The starting design was a 112-residue nanobody (VHH), numbered sequentially along its chain and modelled against the bacterial antitoxin HicB.

Target: MDYQYPAQLTKLDNGSVMAEFRDVPEALTHGADEENALTWARDALLVALSGYMDDRRPIPPPTKPKRGEPVVEVPPLQAMKLAIYQAMLEQQVTQATLGEQMGIDGRQVRRILDLDHNTRIDHLLRALDVLGKRISVAISNAA

Starting design: EVQLVESGGGLVQAGGSLRLSCVASGISVRTSSLAWYRQPPGNERDWVATIFYDLINYADSVKGRFTVSRDNAKNTLYLQMNSLEPEDTATYYCWDLRSRIWGQGTLVTVSS

This is the structural model for those sequences.
């Protein structure tokens, strides 16, 4: 499960830059230059993906980056929350059912599914375990 | 069909304030990525600000003076302009990033 989305940058006539994602078309943003646009693009991507969760839609799978396309990564804890949501959708598990299976109330379940909430990793691992999912961690060189 | 209609432009003295409106149809201001642009006389359109949900990105030239907001019930985007300077004189446009549709614009003239 890989939540790395290629971005498409378009330089506008006034030197500013539009950033979009072919895989998540709702996530459009605009910045003063490429670096500024990419900074805002990560936030726009997360907000758009939260919208998919709110609307009970499948998370769009990322396509492979084309030459020259920067890749915007969903941070690890948010990626775990997206994976929990996707597993719930596939298995037709409601928030109420997840709460029962985990022994937590509805507020705590909503926090697990809130990309803006800093949820403890052990709670996310419990949710994945309940849903029959396992996570493995791979470390690679940044450069 | 996406339509954007700007209003609220006019003549204002330097240091004054003005609020622009952009009424949208065919899209939702709640969920759409929308921008304000302005075109000074004889110049290209300049980016002013972009809004997507609660994410608002401002151009440095207006940061601290201009505020973007919206009214979801009226499907309307706003630009509150404070501490206006003659350099802010321009036709102001609302723009939908997805459809690439522009409004027709509203003229703001800031006199010294």
């Amino acid at each position: 499960m890989d939540y790395q989305y290629p971005a498409q940058l378009t330089k506008l006539d006034n030197g500013s830059v539009m950033a979009e994602f072919r895989d998540v078309p709702e996530a459009l943003t605009h910045g003063a230059d490429e670096e500024n646009a990419l900074t805002w693009a990560r936030d726009a991507l997360l907000v758009a993906l939260s919208g998919y969760m709110d609307d009970r839609r499948p998370i769009p799978p990322p396509t492979k980056p084309k030459r020259g396309e920067p890749v915007v990564e969903v941070p690890p804890l948010q990626a775990m929350k997206l994976a929990i949501y996707q597993a719930m959708l596939e298995q037709q598990v409601t928030q109420a059912t997840l709460g029962e299976q985990m022994g937590i109330d509805g507020r705590q379940v909503r926090r697990i599914l809130d990309l803006d909430h800093n949820t403890r990793i052990d709670h996310l691992l419990r949710a994945l375990d309940v849903l029959g999912k396992r996570i493995s961690v791979a470390i690679s060189n940044a450069a | 069909e996406v339509q954007l209609v700007e209003s609220g432009g006019g003549l204002v003295q330097a240091g004054g304030s003005l609020r622009l409106s952009c009424v949208a149809s065919g899209i939702s201001v709640r969920t759409s990525s929308l921008a304000w642009y302005r075109q000074p006389p004889g110049n290209e359109r300049d980016w002013v600000a972009t809004i997507f949900y609660d994410l608002i990105n401002y151009a440095d030239s207006v940061k601290g003076r201009f505020t973007v907001s919206r009214d979801n019930a009226k499907n309307t985007l706003y630009l509150q302009m404070n501490s206006l300077e003659p350099e802010d004189t321009a036709t102001y446009y609302c723009w939908d990033l997805r459809s690439r549709i522009w409004g027709q614009g509203t003229l703001v003239t800031v006199s010294s």

All structures and binding outcomes here were predicted by computer rather than measured.

The binder lay across a strand and a helix of the target. In CDR2, Phe52 nestled among target Glu26, Ala27, Ala44, Val47 and Ala48. Tyr53 and Leu55 rested on the helix, and Asn57 hydrogen-bonded to its Trp40. Binder Tyr37, Trp47 and Thr50 surrounded target His30 on the strand, while Ser33 in CDR1 hydrogen-bonded to the backbone of target Leu28. CDR3 covered target Leu28 and Thr29 with Leu97 and Arg98, and reached target Met18 with Arg100.

Each design was made from, and compared with, the best so far, called the parent.

## Design 1

The CDR2 mutation p.Phe52Trp was computed to be strongly unfavorable. Phenylalanine had fitted between the target's Glu26–Ala27 loop and its helix, but with tryptophan the binder could not be placed reliably. The larger indole may have been too bulky for this site.

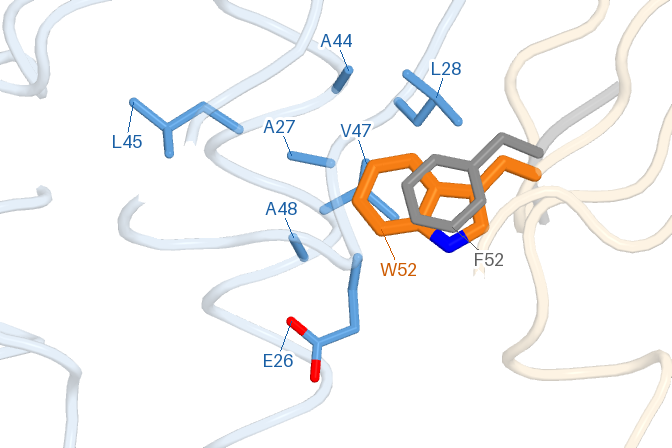
Close-up of p.Phe52Trp by target Glu26, Ala27, Ala44, Val47 and Ala48, with the old side chain gray, the new one orange and target residues blue. Dashes in these pictures mark polar contacts in a single prediction; some don't hold up in repeat predictions, and the text doesn't count them.

## Design 2

Predicted binding was essentially unchanged by p.Leu55Lys in CDR2, so the parent stayed. Leucine had touched target Trp40, Asp43, Ala44 and Val47, whereas lysine kept only Asp43 and Val47. A positive charge near the aspartate, or a new contact between binder Trp47 and target Ala32, may have offset the lost packing.

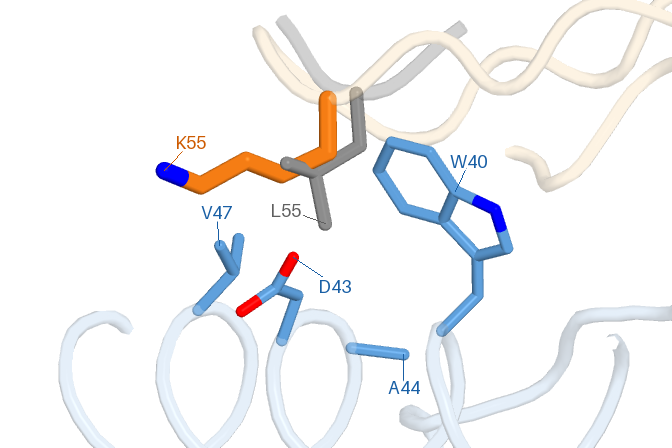
p.Leu55Lys beside target Trp40, Asp43, Ala44 and Val47.

## Design 3

Together, p.Ser28Thr and p.Arg30Ser in CDR1 and p.Tyr53Lys in CDR2 were expected to help, and this design became the parent. Neither CDR1 position had a steady target contact before or after. Lys53 lay against target Val47 as tyrosine had, presumably using its hydrocarbon stem. The contacts did not explain the gain or single out a mutation.

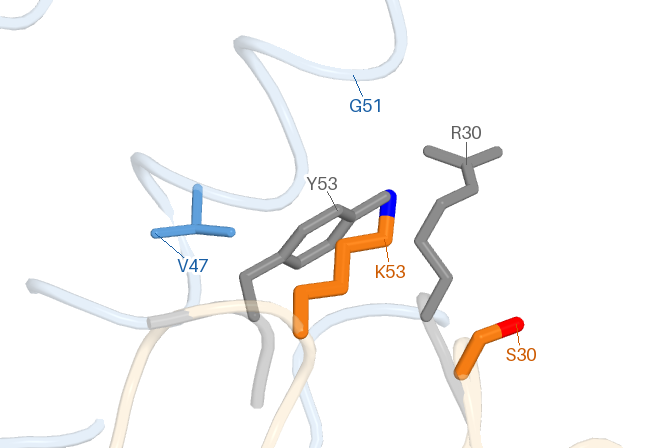
p.Tyr53Lys and p.Arg30Ser, with target Val47 and Gly51.

## Design 4

Combining p.Thr50Lys and p.Leu55Asn in CDR2 with p.Arg100Lys in CDR3 was expected to hurt badly. No dependable pose emerged. In the parent, Thr50 had sat against target His30, Leu55 had covered the helix, and Arg100 had only grazed target Thr10 and Met18. A long, charged lysine might have crowded His30, though its effect was not isolated.

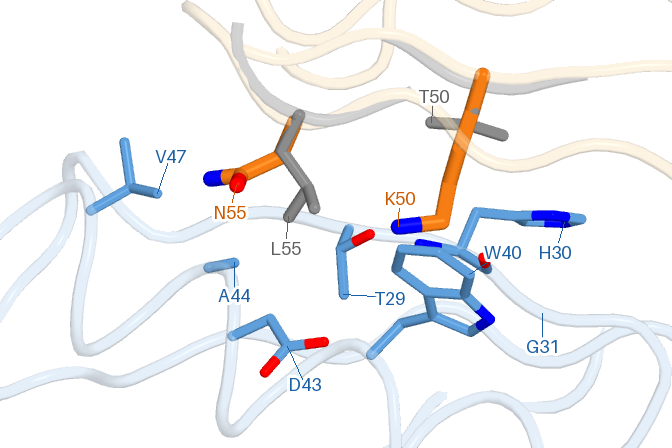
p.Leu55Asn and p.Thr50Lys laid onto the parent's pose, near target His30, Trp40, Asp43 and Ala44.

## Design 5

The set p.Ile56Val (CDR2), p.Arg98Phe and p.Arg100Tyr (both CDR3) was computed to be unfavorable. Arg98 had hydrogen-bonded to the backbone of target Pro25 and leaned on Leu28. Phenylalanine, whose side chain cannot donate that bond, met target Glu26 instead. Position 56 still only brushed target Trp40, and the faint contact at 100 moved to target Glu20. The lost bond was a plausible but unproven cause.

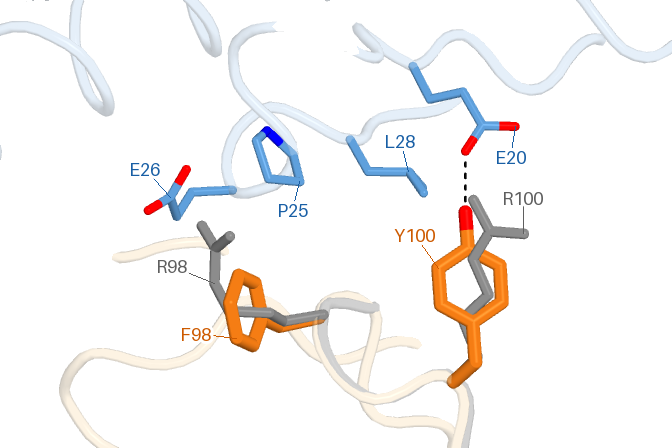
p.Arg98Phe and p.Arg100Tyr near target Glu20, Pro25, Glu26 and Leu28, with the old binder laid onto the new pose.

## Design 6

In CDR2, p.Thr50Val, p.Leu55Tyr and p.Ile56Val were jointly expected to hurt severely. The binder's placement became uncertain. Valine removed a hydroxyl beside target His30, and tyrosine put a large ring where leucine had met target Trp40, Asp43 and Ala44. Either could have mattered more than trimming the peripheral Ile56.

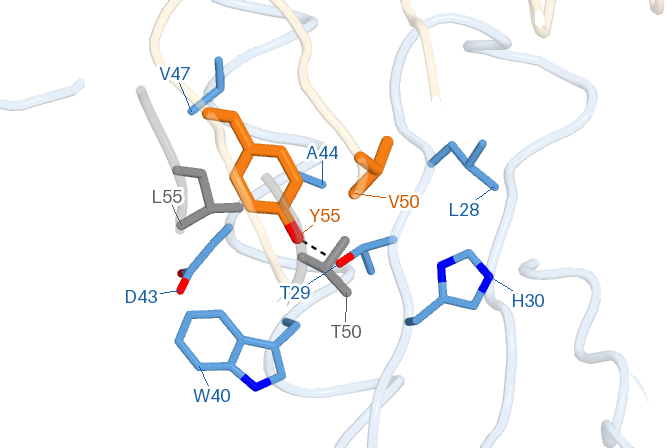
p.Leu55Tyr and p.Thr50Val, with target Thr29, His30, Trp40, Asp43 and Ala44.

## Design 7

The single CDR2 mutation p.Asp54Gly was computed to be highly favorable and gave the next parent. Neither residue touched the target steadily, so the effect was probably indirect. Glycine may have eased the CDR2 turn, or removed a negative charge disfavored by the target's acidic residues.

Elsewhere, binder Leu97 gained contact with target His30. Binder Tyr37 lost its hydrogen bond to that histidine, Trp47 stopped packing against it, and the Arg45 backbone lost its bond to target Asn14.

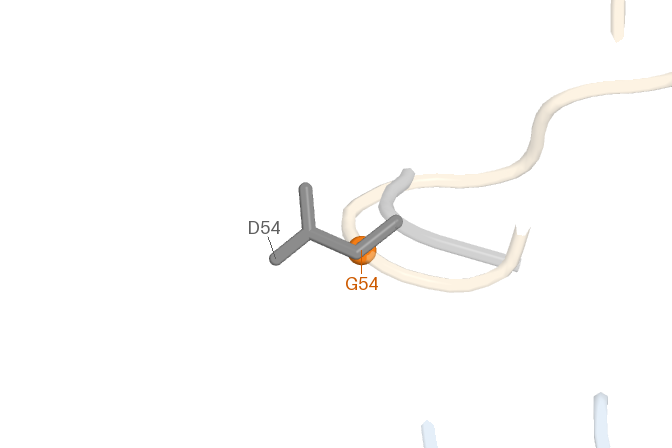
p.Asp54Gly, with no target residue close enough to be drawn.

## Design 8

Shortening a CDR2 side chain with p.Lys53Ser was expected to hurt considerably. Serine scarcely reached target Val47, which lysine had covered, suggesting that length mattered here. Binder Trp95 and Leu97 also left target His30, and the Tyr37, Arg45 and Trp47 contacts lost in design 7 returned.

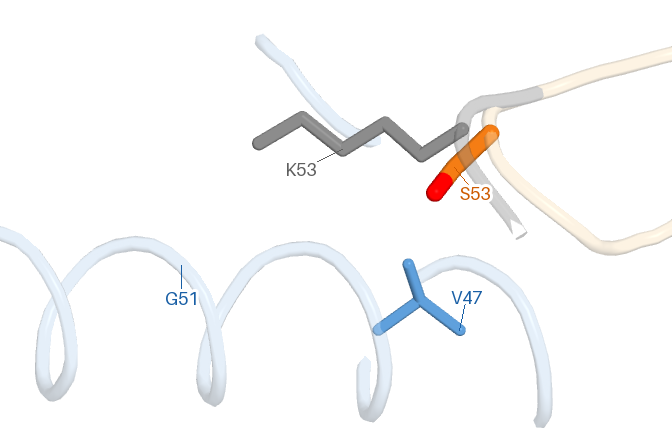
p.Lys53Ser, with target Val47 and Gly51.

## Design 9

Adding a hydroxyl through p.Phe52Tyr was computed to be very unfavorable. Tyrosine kept most of the ring's packing and hydrogen-bonded to the backbone of target Glu26, but lost target Ala27. Binder Tyr37 and Asn57 also gained bonds to target His30. Extra hydrogen bonds apparently could not make up for a poorer fit in a snug, largely nonpolar site.

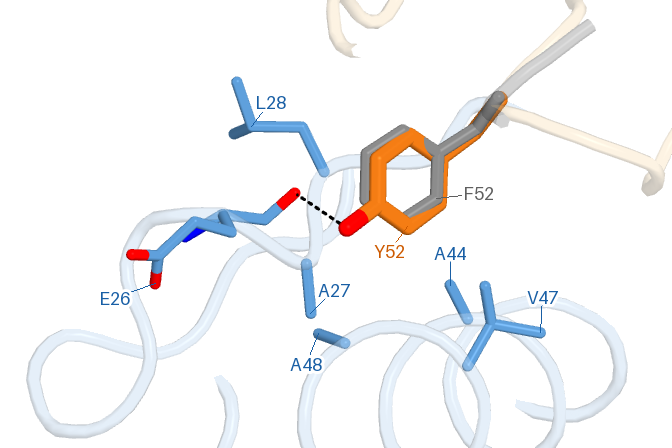
p.Phe52Tyr among target Glu26, Ala27, Ala44, Val47 and Ala48.

## Design 10

With p.Thr50Gly, p.Phe52Met and p.Leu55Tyr, all in CDR2, the computed effect was strongly unfavorable. The model settled on no credible complex. Glycine removed the side chain that hydrogen-bonded to target His30, methionine replaced the rigid ring with a flexible chain, and tyrosine added bulk by target Asp43 and Ala44. Their shares of the loss could not be separated.

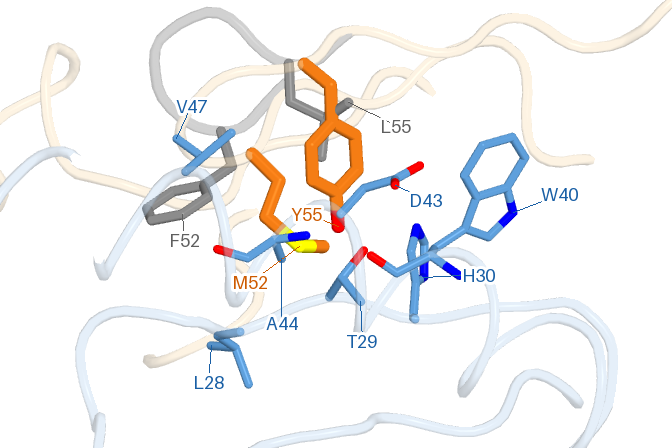
p.Phe52Met and p.Leu55Tyr laid onto the parent's pose, near target Leu28, Trp40, Asp43, Ala44 and Val47.

## Design 11

In CDR3, p.Arg100Pro was expected to hurt greatly. Arginine had rested on target Leu12, whereas proline found no steady partner and the binder shifted. Binder Trp95 came off target Leu12, Arg98 off Leu28, and Thr50 stopped packing on His30, although Trp47 and Asn57 gained contacts. Proline's constrained backbone may have reshaped the loop.

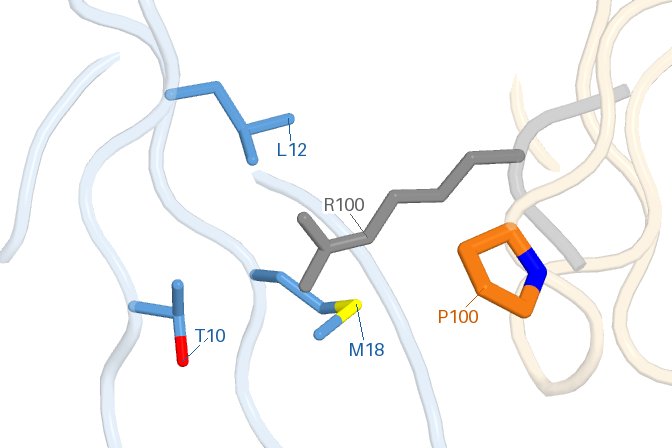
p.Arg100Pro near target Thr10, Leu12 and Met18.

## Design 12

A large unfavorable effect was computed for p.Phe52Val. Of the ring's target partners, valine retained only Ala44, while picking up Thr29. The short, branched side chain probably left the site underfilled, so being hydrophobic was not enough.

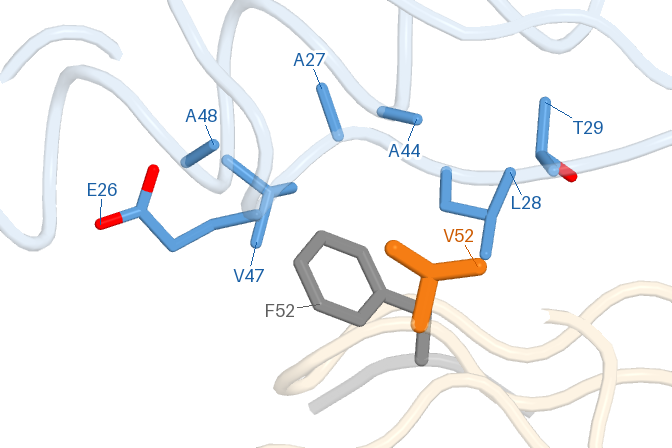
p.Phe52Val, with target Glu26, Ala27, Thr29, Ala44, Val47 and Ala48.

## Design 13

The reversions p.Thr28Ser and p.Ser30Arg, combined with p.Lys53Arg, were expected to hurt. Both CDR1 positions remained without steady contacts, and Arg53 met target Val47 just as lysine had. As in design 3, the contacts offered no explanation.

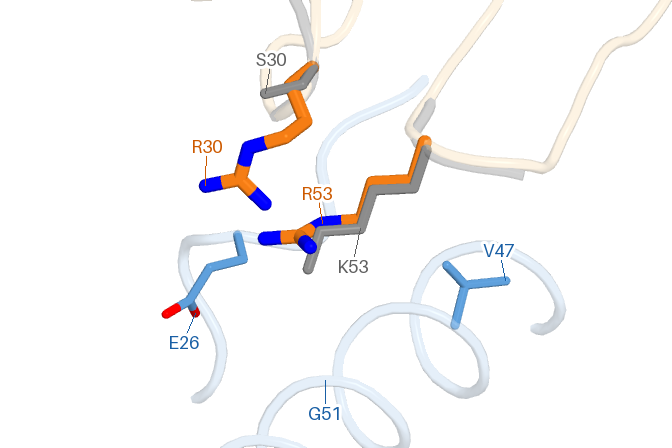
p.Lys53Arg and p.Ser30Arg, with target Glu26, Val47 and Gly51.

## Design 14

Removing a methyl group with p.Ala35Gly, at the end of CDR1, was computed to be markedly unfavorable. Alanine's light touch on target His30 disappeared. As in design 8, binder Trp95 and Leu97 left the histidine while Tyr37 and Trp47 regained their earlier contacts with it. The methyl may have supported the surrounding side chains, or glycine may have loosened the backbone.

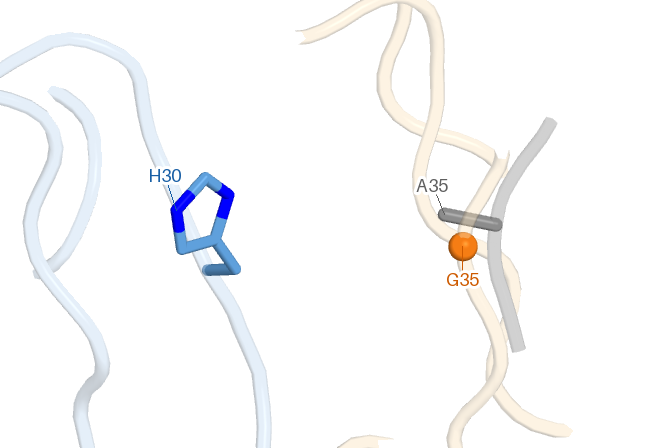
p.Ala35Gly beside target His30.

## Design 15

The mutations p.Thr50Ile, p.Phe52Leu and p.Arg98His were expected to hurt substantially. The binder adopted a different pose. Ile50 touched target Thr29 and His30 without threonine's hydrogen bond, and Leu52 lay by target Trp40 and Asp43, away from the phenylalanine site. His98 met target Gly51 in place of Pro25 and Leu28. Changing several anchors at once probably allowed the move.

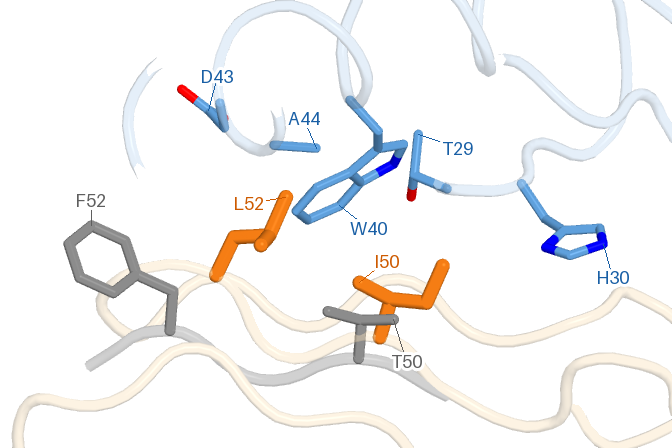
p.Phe52Leu and p.Thr50Ile near target Thr29, His30, Trp40 and Asp43, with the old binder laid onto the new pose.

## Design 16

Taken together, p.Lys53Met, p.Leu97Phe and p.Arg100Thr were computed to be highly unfavorable. No trustworthy pose was found. The original residues had contacted target Val47, the Leu28–His30 strand and Leu12, respectively. Phenylalanine may have crowded the strand, or threonine fallen short of Leu12, but no mutation was tested alone.

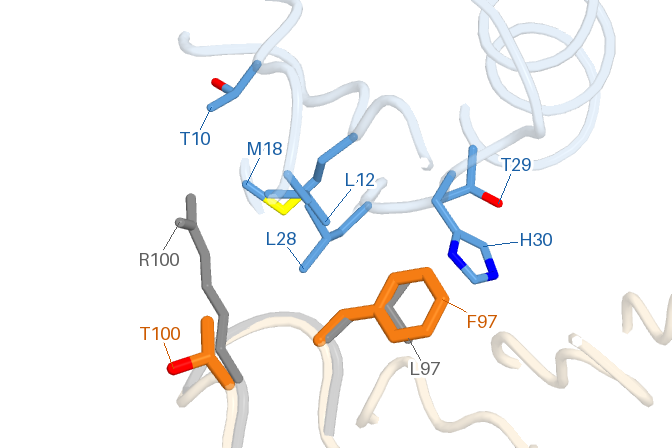
p.Leu97Phe and p.Arg100Thr laid onto the parent's pose, near target Leu12, Met18, Leu28, Thr29 and His30.

## The best design

Design 7 was the best overall, carrying p.Ser28Thr, p.Arg30Ser, p.Tyr53Lys and p.Asp54Gly. Its predicted binding was far better than the start's, and its interface was modelled with confidence.

Final design: EVQLVESGGGLVQAGGSLRLSCVASGITVSTSSLAWYRQPPGNERDWVATIFKGLINYADSVKGRFTVSRDNAKNTLYLQMNSLEPEDTATYYCWDLRSRIWGQGTLVTVSS

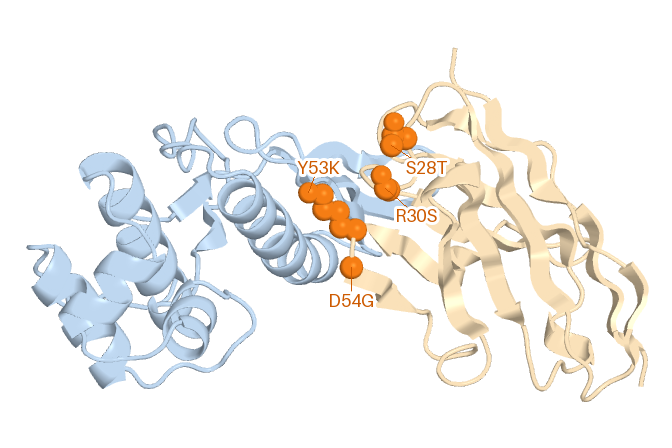
The final complex, with the target pale blue, the binder pale orange and side chains that differ from the start as orange spheres.

## What the target wanted

The predictions favored phenylalanine at binder position 52, between the target's loop and helix. Larger, smaller and hydroxyl-bearing replacements all fared much worse. Nearby, they favored a long side chain at 53 to reach target Val47, and glycine over aspartate at 54. Position 55 accepted leucine or lysine, while asparagine and tyrosine appeared only in unfavorable combinations.

Along the strand, the favored arrangement kept Ser33 bonded to the backbone of target Leu28. Target His30 was hydrogen-bonded by binder Trp47 and Thr50 and enclosed by Tyr37, Trp95 and Leu97. In CDR3, Arg98 bonded to the backbone of target Pro25 and Arg100 lay on Leu12. The evidence for keeping Thr50, Leu97 and Arg98 came only from combined mutations.

The predictions argued against glycine at binder position 35, serine at 53, proline at 100, and trading a close fit for extra hydrogen bonds.